The target is a HIT domain-containing protein from candidate phyla bacteria.

Target sequence: MTKEDKKHVNLDHARQAHQIAVMKKIVADNKCPFCVENLMQYHTNPILKESEHWILTENLAPYDGVKKHYLLISKKHCTGFWELSPEAQVNLFEMFNHVRIDDAMAGGTIVMRWGDTGYNGATVTHLHAQLIFGASREEGGEKILTALGYKSKKL

Starting minibinder: NYEEIKRQIREVKRRLMAVIDKMEAILANEGDSEAGQRELQALFQEAYQLLRELFMLWHMKAQLQ

In silico complex, binder last:
Amino acid sequence: MTKEDKKHVNLDHARQAHQIAVMKKIVADNKCPFCVENLMQYHTNPILKESEHWILTENLAPYDGVKKHYLLISKKHCTGFWELSPEAQVNLFEMFNHVRIDDAMAGGTIVMRWGDTGYNGATVTHLHAQLIFGASREEGGEKILTALGYKSKKL
Amino acid sequence: NYEEIKRQIREVKRRLMAVIDKMEAILANEGDSEAGQRELQALFQEAYQLLRELFMLWHMKAQLQ
Repeated sequence: MTKEDKKHVNLDHARQAHQIAVMKKIVADNKCPFCVENLMQYHTNPILKESEHWILTENLAPYDGVKKHYLLISKKHCTGFWELSPEAQVNLFEMFNHVRIDDAMAGGTIVMRWGDTGYNGATVTHLHAQLIFGASREEGGEKILTALGYKSKKL
Repeated sequence: NYEEIKRQIREVKRRLMAVIDKMEAILANEGDSEAGQRELQALFQEAYQLLRELFMLWHMKAQLQ
């Protein structure tokens, strides 16, 4: 096993152990980790901005190679975007635009997993959006990958 | 009803903790092996599914208050 291989394996084990510890804490506390009253207990990154409807923070486990990976967490405990008021829906995009301007983002990806998590694979059902900002193609060339859901067996 | 949802929450928590205990044991004893990692990945999938169910039950419980 090379030194690089050993380093890679040690990082994987640390990540796995951390994920297990977080699961244990969530079960023990019996609380939604994304509700406002609980968020700071589980989420160690600071709140960067807050509106009447949304909390902006950074993801604790950003995708490999991103420049920024933001979370916008709904203050309303809900699972689907249709449960948001029109005002909350508009405010979400206002928050995206504020971040775009503040970080001078030339482009990025917005992701929201909603509804039954058996379709989208989200861990936390409390509605949140992600804003992901990577490098330009010229800078790096490799694509950021994420799972979006599950394939149909026979389409 | 509220009492049945509370019962389901307790059962899902029990099952999830059993899976978590297995994951800890494998990581500690077999984490470096290919077979151990395959089993661990399967257990992570199971744990995440149970956690998703737990979150949905917590949501349903909150709706009934």

All structures and outcomes here are computed predictions, judged at the binding interface, and none is measured.

## Mutant 1: M17E/L51P

The predicted verdict on M17E/L51P is that binding worsens. In the template, the best design so far, binder Met17 rests against target Val27, while binder Leu51 only grazes target Met23, Ile26 and Thr123. The mutant cannot be docked reliably. Either substitution could be responsible: glutamate puts charge beside a hydrophobic residue, and proline tends to break helices.

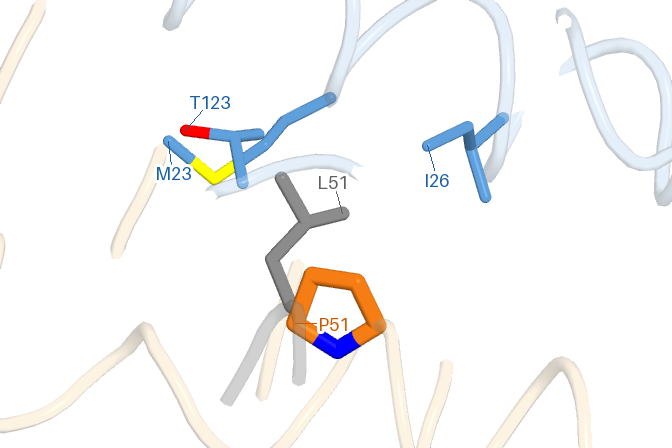
L51P near target Met23, Ile26 and Thr123, with the old side chain gray, the new one orange and target residues blue. In every panel, a dashed line is a polar contact in that particular model; the discussion ignores those that don't recur across predictions.

## Mutant 2: K13Q/Q37E/F55M

With K13Q/Q37E/F55M, predicted affinity is neither gained nor lost. Binder Gln13 stays against target Val27 and adds a hydrogen bond to Asn30, but binder Glu37 loses the bond to target Gln16. Binder Met55 keeps target Pro33, Val124 and Thr125 while releasing Ile26 and Thr123. Gains and losses may cancel, and the template stays.

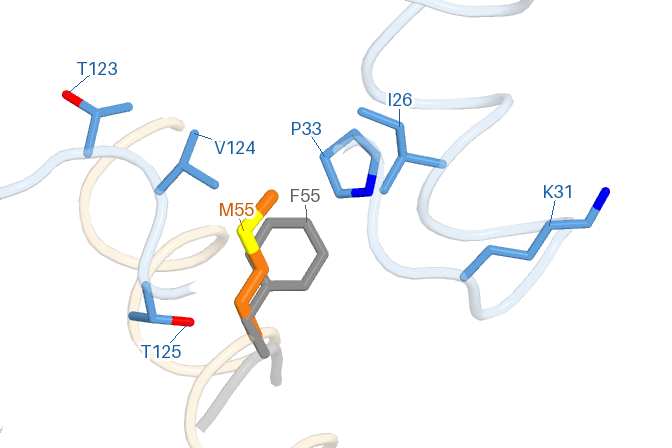
F55M with target Ile26, Pro33, Thr123, Val124 and Thr125.

## Mutant 3: H59N

For H59N, the computed call is no difference. Binder His59 lies against target His77 and Thr79, whereas the smaller asparagine hydrogen-bonds to His77. Trading packing for a polar contact seems an even exchange, so histidine remains.

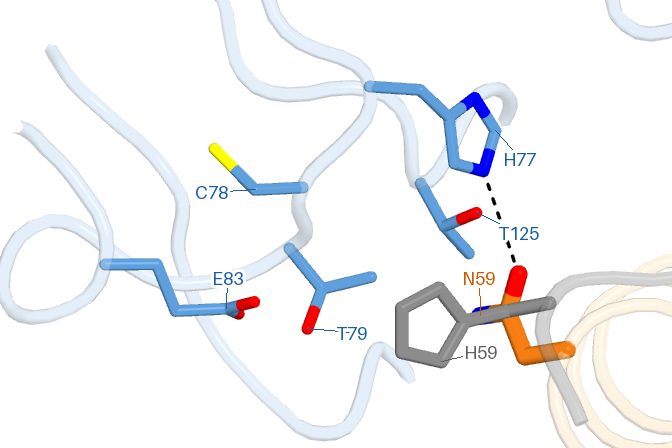
H59N with target His77 and Thr79.

## Mutant 4: M23R

Adding M23R to the binder is expected to weaken binding. Binder Met23 packs against target Ile20, and with arginine no dependable binding mode emerges. A charged group probably suits this hydrophobic contact poorly.

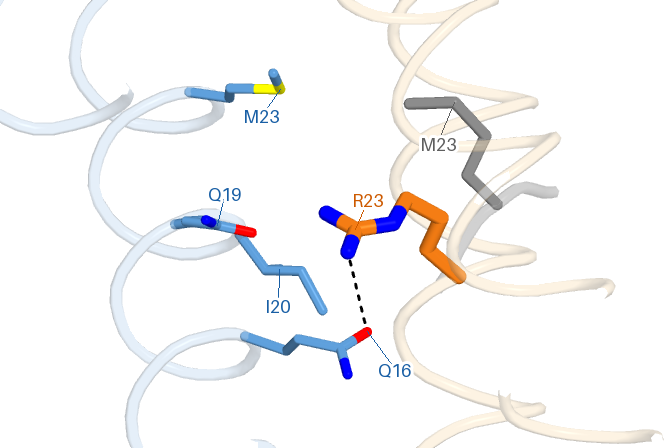
Binder substitution M23R with target Gln16, Gln19, Ile20 and Met23.

## Mutant 5: H59M

Following H59M, the binder is predicted to bind more strongly. It shifts on the target, and position 59 leaves target His77 and Thr79 for Pro33, Phe34, Leu39, Thr44 and Asn45. Flexible, nonpolar methionine plausibly fits this largely hydrophobic patch better than histidine or asparagine would.

The shift also seats binder Leu51 against target Met23 and Ile26, and lets binder Lys13 hydrogen-bond to the backbone of target Val27. In exchange, binder Phe55 leaves target Pro33 and Val124, and binder Trp58 loses its bond to target Asn30. This mutant becomes the template.

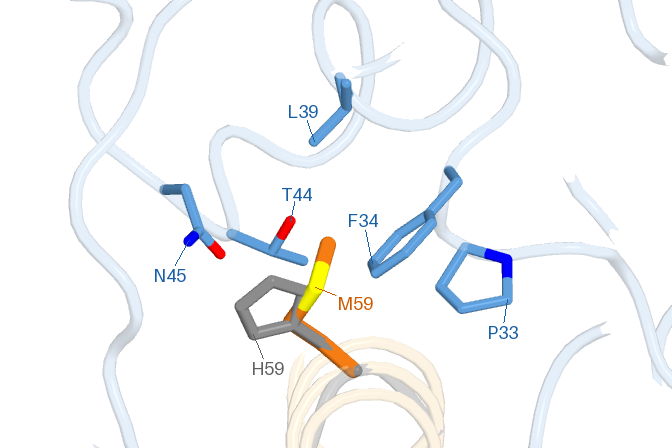
H59M with target Pro33, Phe34, Leu39, Thr44 and Asn45, the old binder overlaid on the new pose.

## Mutant 6: Q63L

In a word, the prediction for Q63L is worse. Like glutamine, binder Leu63 touches target Phe34, Asn59 and Leu71, but it loses Leu60 and cannot hydrogen-bond to that residue's backbone. Elsewhere, binder Lys13 and Arg52 lose their bonds to the target backbone, and binder Met59 leaves target Pro33. These scattered losses may together explain the decline in this template.

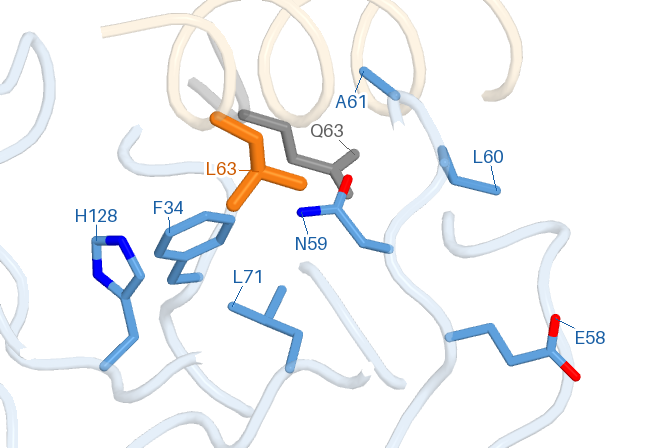
Q63L with target Phe34, Asn59, Leu60 and Leu71.

## Mutant 7: L27K/A47G

The modelled verdict on L27K/A47G is that binding improves. Binder Leu27 lies against target His13, Gln16 and Ala17. Lysine instead hydrogen-bonds to His13 and Gln16 and packs along Gln16 and Ile20, a sensible match for a partly polar surface. Binder Gly47 gives up most of alanine's contact with target Met23, and the backbone of binder Gly31 loses its bond to target His13. Lysine looks the likelier contributor, but neither substitution is tested alone. Both enter the template.

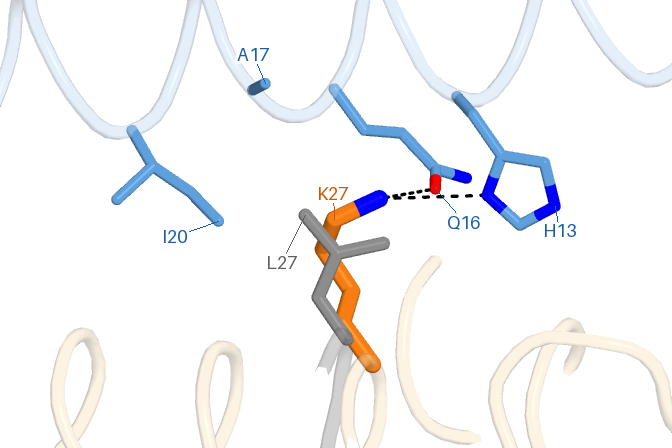
L27K with target His13, Gln16, Ala17 and Ile20.

## Mutant 8: Y2R/K61E/Q63L

As a result of Y2R/K61E/Q63L, predicted affinity is gained. Binder position 2 still only brushes target Thr123, and position 61 keeps its backbone hydrogen bond to that residue. Binder Leu63 trades target Leu60, hydrogen bond included, for Phe34. The contacts do not readily explain the gain. Since Q63L alone was unfavorable in an earlier template, its companions or the changed background may matter. All three are carried forward.

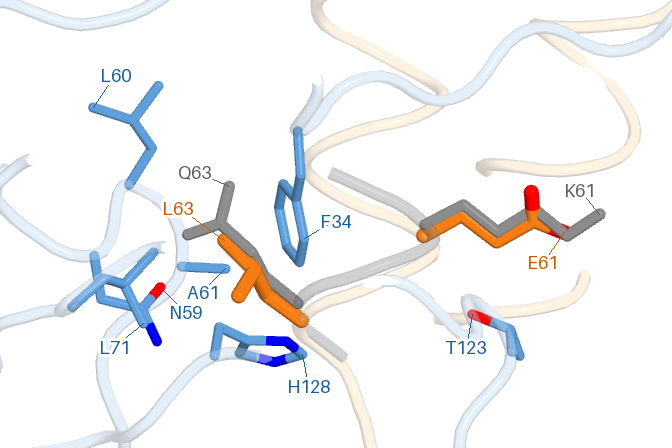
Q63L and K61E with target Phe34, Asn59, Leu60, Leu71 and Thr123.

## Mutant 9: G31L/Y48N/R52K

For G31L/Y48N/R52K, the predicted call is no difference. Binder Leu31 now packs against target His13, and binder Glu24 and Leu40 gain packing on target Lys24 and Gln16, respectively. However, binder Asn48 loses tyrosine's bond to target Gln19 and most contact with Met23. Binder Lys52 only skims target Tyr42, and binder Lys27 loses its bond to target Gln16. The changes apparently balance, and the template stands.

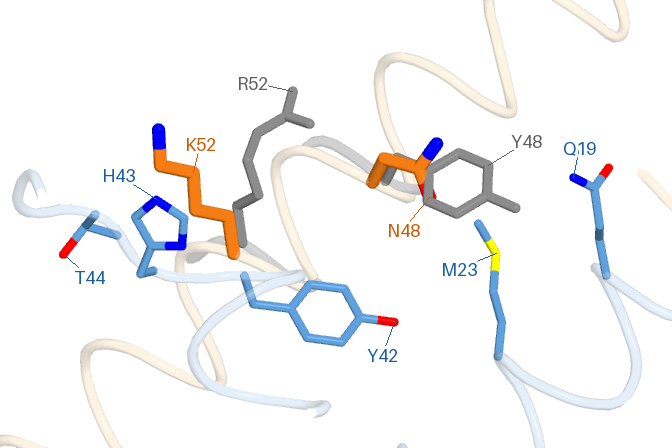
R52K and Y48N with target Gln19, Met23 and Tyr42.

## Mutant 10: L16S/E24Y/L51Q

Adding L16S/E24Y/L51Q is predicted to make binding far weaker, and no credible complex forms. In the template, binder Leu16 covers target Val27, binder Leu51 meets target Met23, Ile26 and Tyr42, and binder Glu24 forms a salt bridge with target Lys24. Making both leucines polar while removing that charge probably costs too much, though the effects cannot be separated.

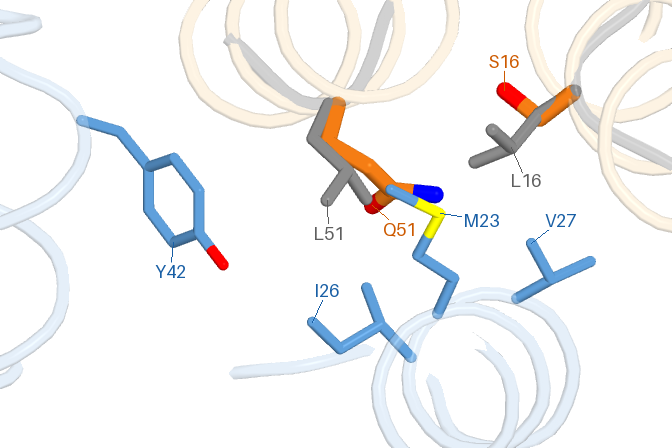
L51Q and L16S, overlaid on the earlier pose, with target Met23, Ile26, Val27 and Tyr42.

## Mutant 11: M60Y/L64A

Following M60Y/L64A, the binder is expected to hold the target more strongly. Neither original side chain has a lasting target contact. Binder Tyr60 now lays its ring against target Leu60, while binder Ala64 remains uninvolved. The added packing is a plausible explanation, although the alanine could help indirectly. Both join the template.

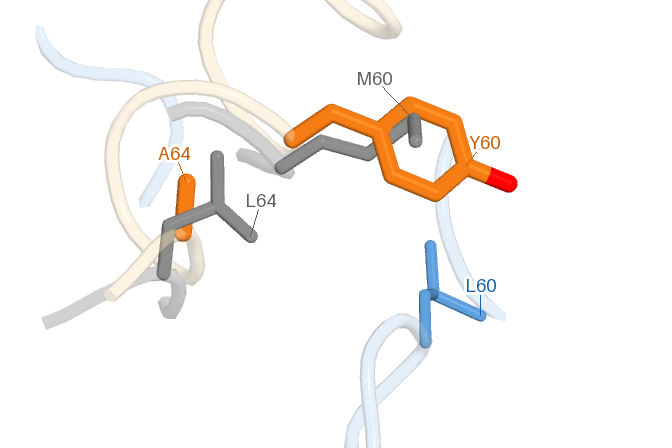
M60Y and L64A with target Leu60.

## Mutant 12: I20V/E24R/F55H

Summed up, the prediction for I20V/E24R/F55H is far worse, with no trustworthy placement on the target. Valine shortens binder Ile20, which packs against target Met23 and Lys24. Arginine replaces the salt bridge to target Lys24 with a potential repulsion. Histidine makes binder position 55 more polar where phenylalanine meets target Ile26, Lys31, Asn38 and Tyr42. Any of these could contribute.

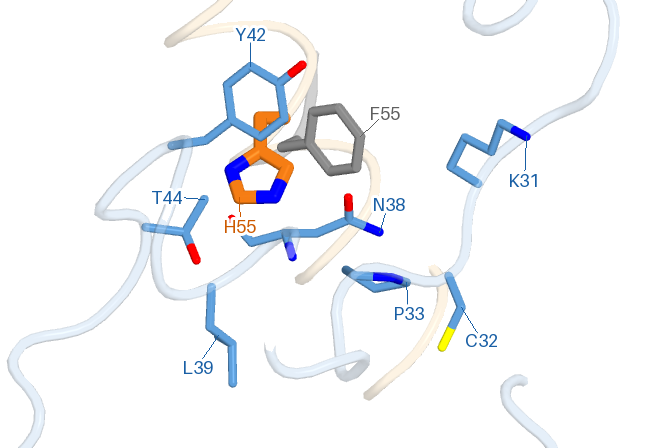
F55H, overlaid on the earlier pose, with target Lys31, Asn38 and Tyr42.

## Mutant 13: L16I/F55Y

The computed verdict on L16I/F55Y is that binding worsens. Binder Ile16 still touches target Val27, and binder Tyr55 keeps phenylalanine's neighbors while adding a hydrogen bond to target Asn38. Binder Met59 also gains target Leu60, but binder Lys27 loses target Ile20 and binder Leu51 loses target Tyr42. The lost packing may outweigh the gains: an extra hydrogen bond does not guarantee a better interface.

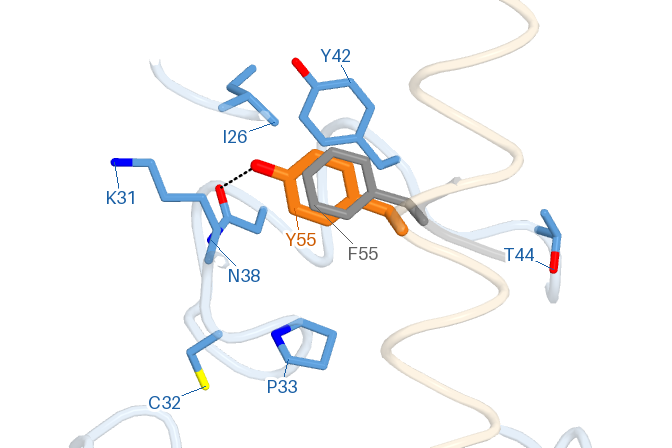
F55Y with target Ile26, Lys31, Asn38 and Tyr42.

## Mutant 14: F55P/M59F

As a result of F55P/M59F, much predicted affinity is lost, and the binder's position becomes uncertain. Proline removes the well-packed ring of binder Phe55 and probably distorts the second helix. Rigid phenylalanine may also fit poorly where binder Met59 meets target Pro33, Phe34 and Asn45, but the accompanying proline prevents a separate judgment.

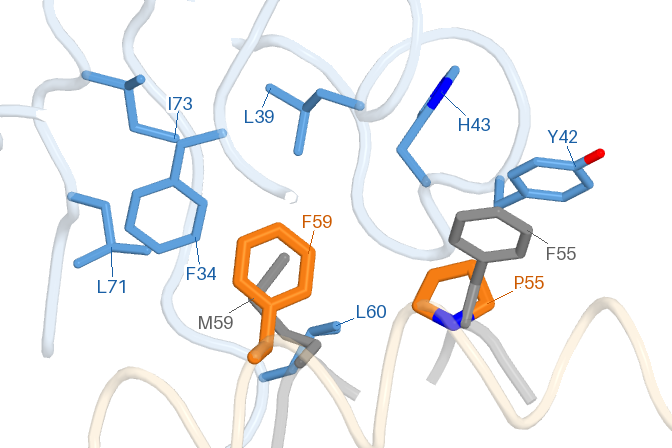
M59F and F55P with target Phe34, Leu39, Tyr42 and Leu60.

## Mutant 15: R52L/Q65M

For R52L/Q65M, the modelled call is far worse, with no convincing bound arrangement. In the template, binder Arg52 lies against target Tyr42 and hydrogen-bonds to its backbone. Binder Gln65 touches target Tyr63 and bonds to Thr146. Neither nonpolar replacement can supply such bonds, which may explain the result. Lysine at 52 was tolerated in mutant 9 despite little contact, so charge or polarity may matter more there than exact packing.

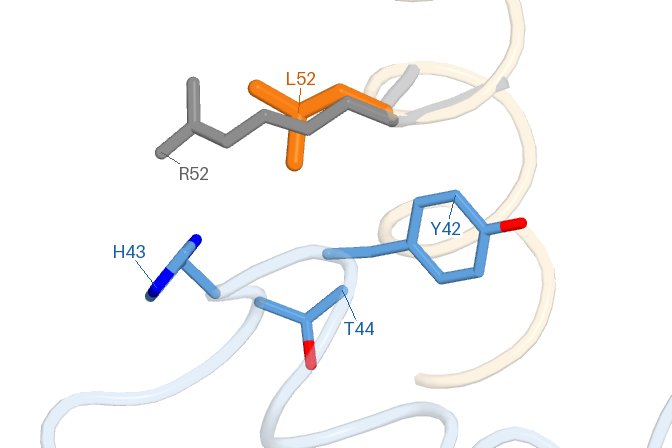
R52L, overlaid on the earlier pose, with target Tyr42, His43 and Thr44.

## Mutant 16: L51V/A62Y

Adding L51V/A62Y should, by prediction, make binding far weaker, and the mutant finds no reliable seat. Valine is shorter than binder Leu51 and less suited to a helix, so it may fail to reach target Met23, Ile26 and Tyr42. Binder Ala62 sits against target Phe34 and Val124, with its backbone bonded to Thr123, and tyrosine may be too bulky there. Either could be the cause.

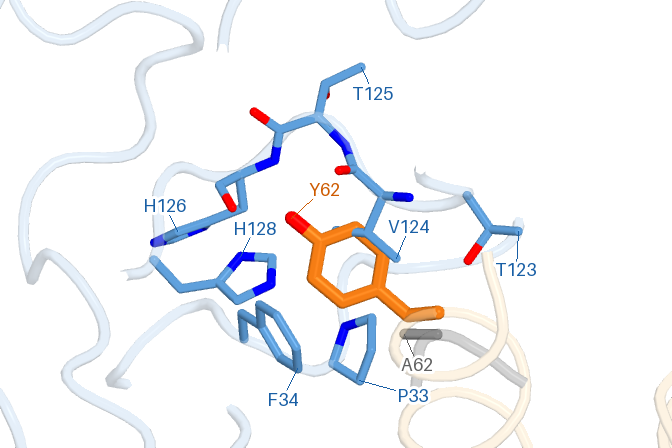
A62Y, overlaid on the earlier pose, with target Phe34, Thr123 and Val124.

## What the target asks of a binder

The best design overall is mutant 11, which carries Y2R/L27K/A47G/H59M/M60Y/K61E/Q63L/L64A. It is predicted to bind far better than the starting design, with a confidently modelled interface.

Final sequence: NREEIKRQIREVKRRLMAVIDKMEAIKANEGDSEAGQRELQALFQEGYQLLRELFMLWMYEALAQ

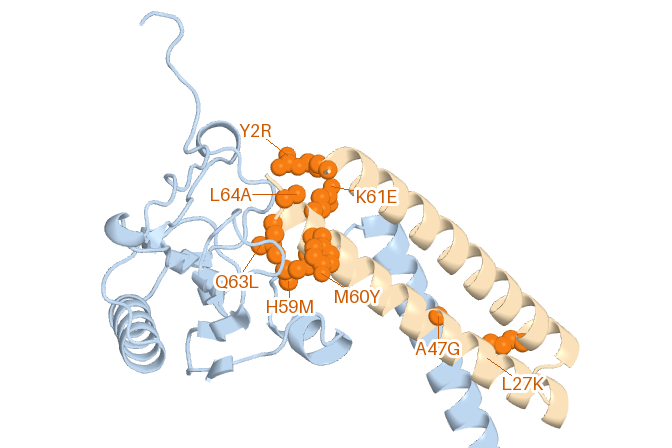
The final complex, with the target pale blue, the binder pale orange and side chains that differ from the start as orange spheres.

The predictions favor hydrophobic side chains along the target helix bearing Ile20, Met23, Ile26 and Val27. The binder supplies Leu16, Met17, Ile20, Met23, Phe44, Leu51, Phe55 and Trp58. Further along, they favor flexible methionine at binder position 59 against target Pro33 and Phe34, the only gain traced to a single substitution. Binder Tyr60 and a small Ala62 extend this packing, while the value of Leu63 appears to depend on context.

Around this core, the favored design places polar partners: binder Glu24 for target Lys24, binder Lys27 for target Gln16, binder Arg52 for the backbone of target Tyr42, and binder Gln65 for target Thr146.

The predictions argue against charge at binder position 23. Less certainly, because these changes come in combinations, they disfavor helical prolines, smaller or more polar residues in the hydrophobic core, bulk at position 62, and loss of the charge or polarity at positions 24, 52 and 65.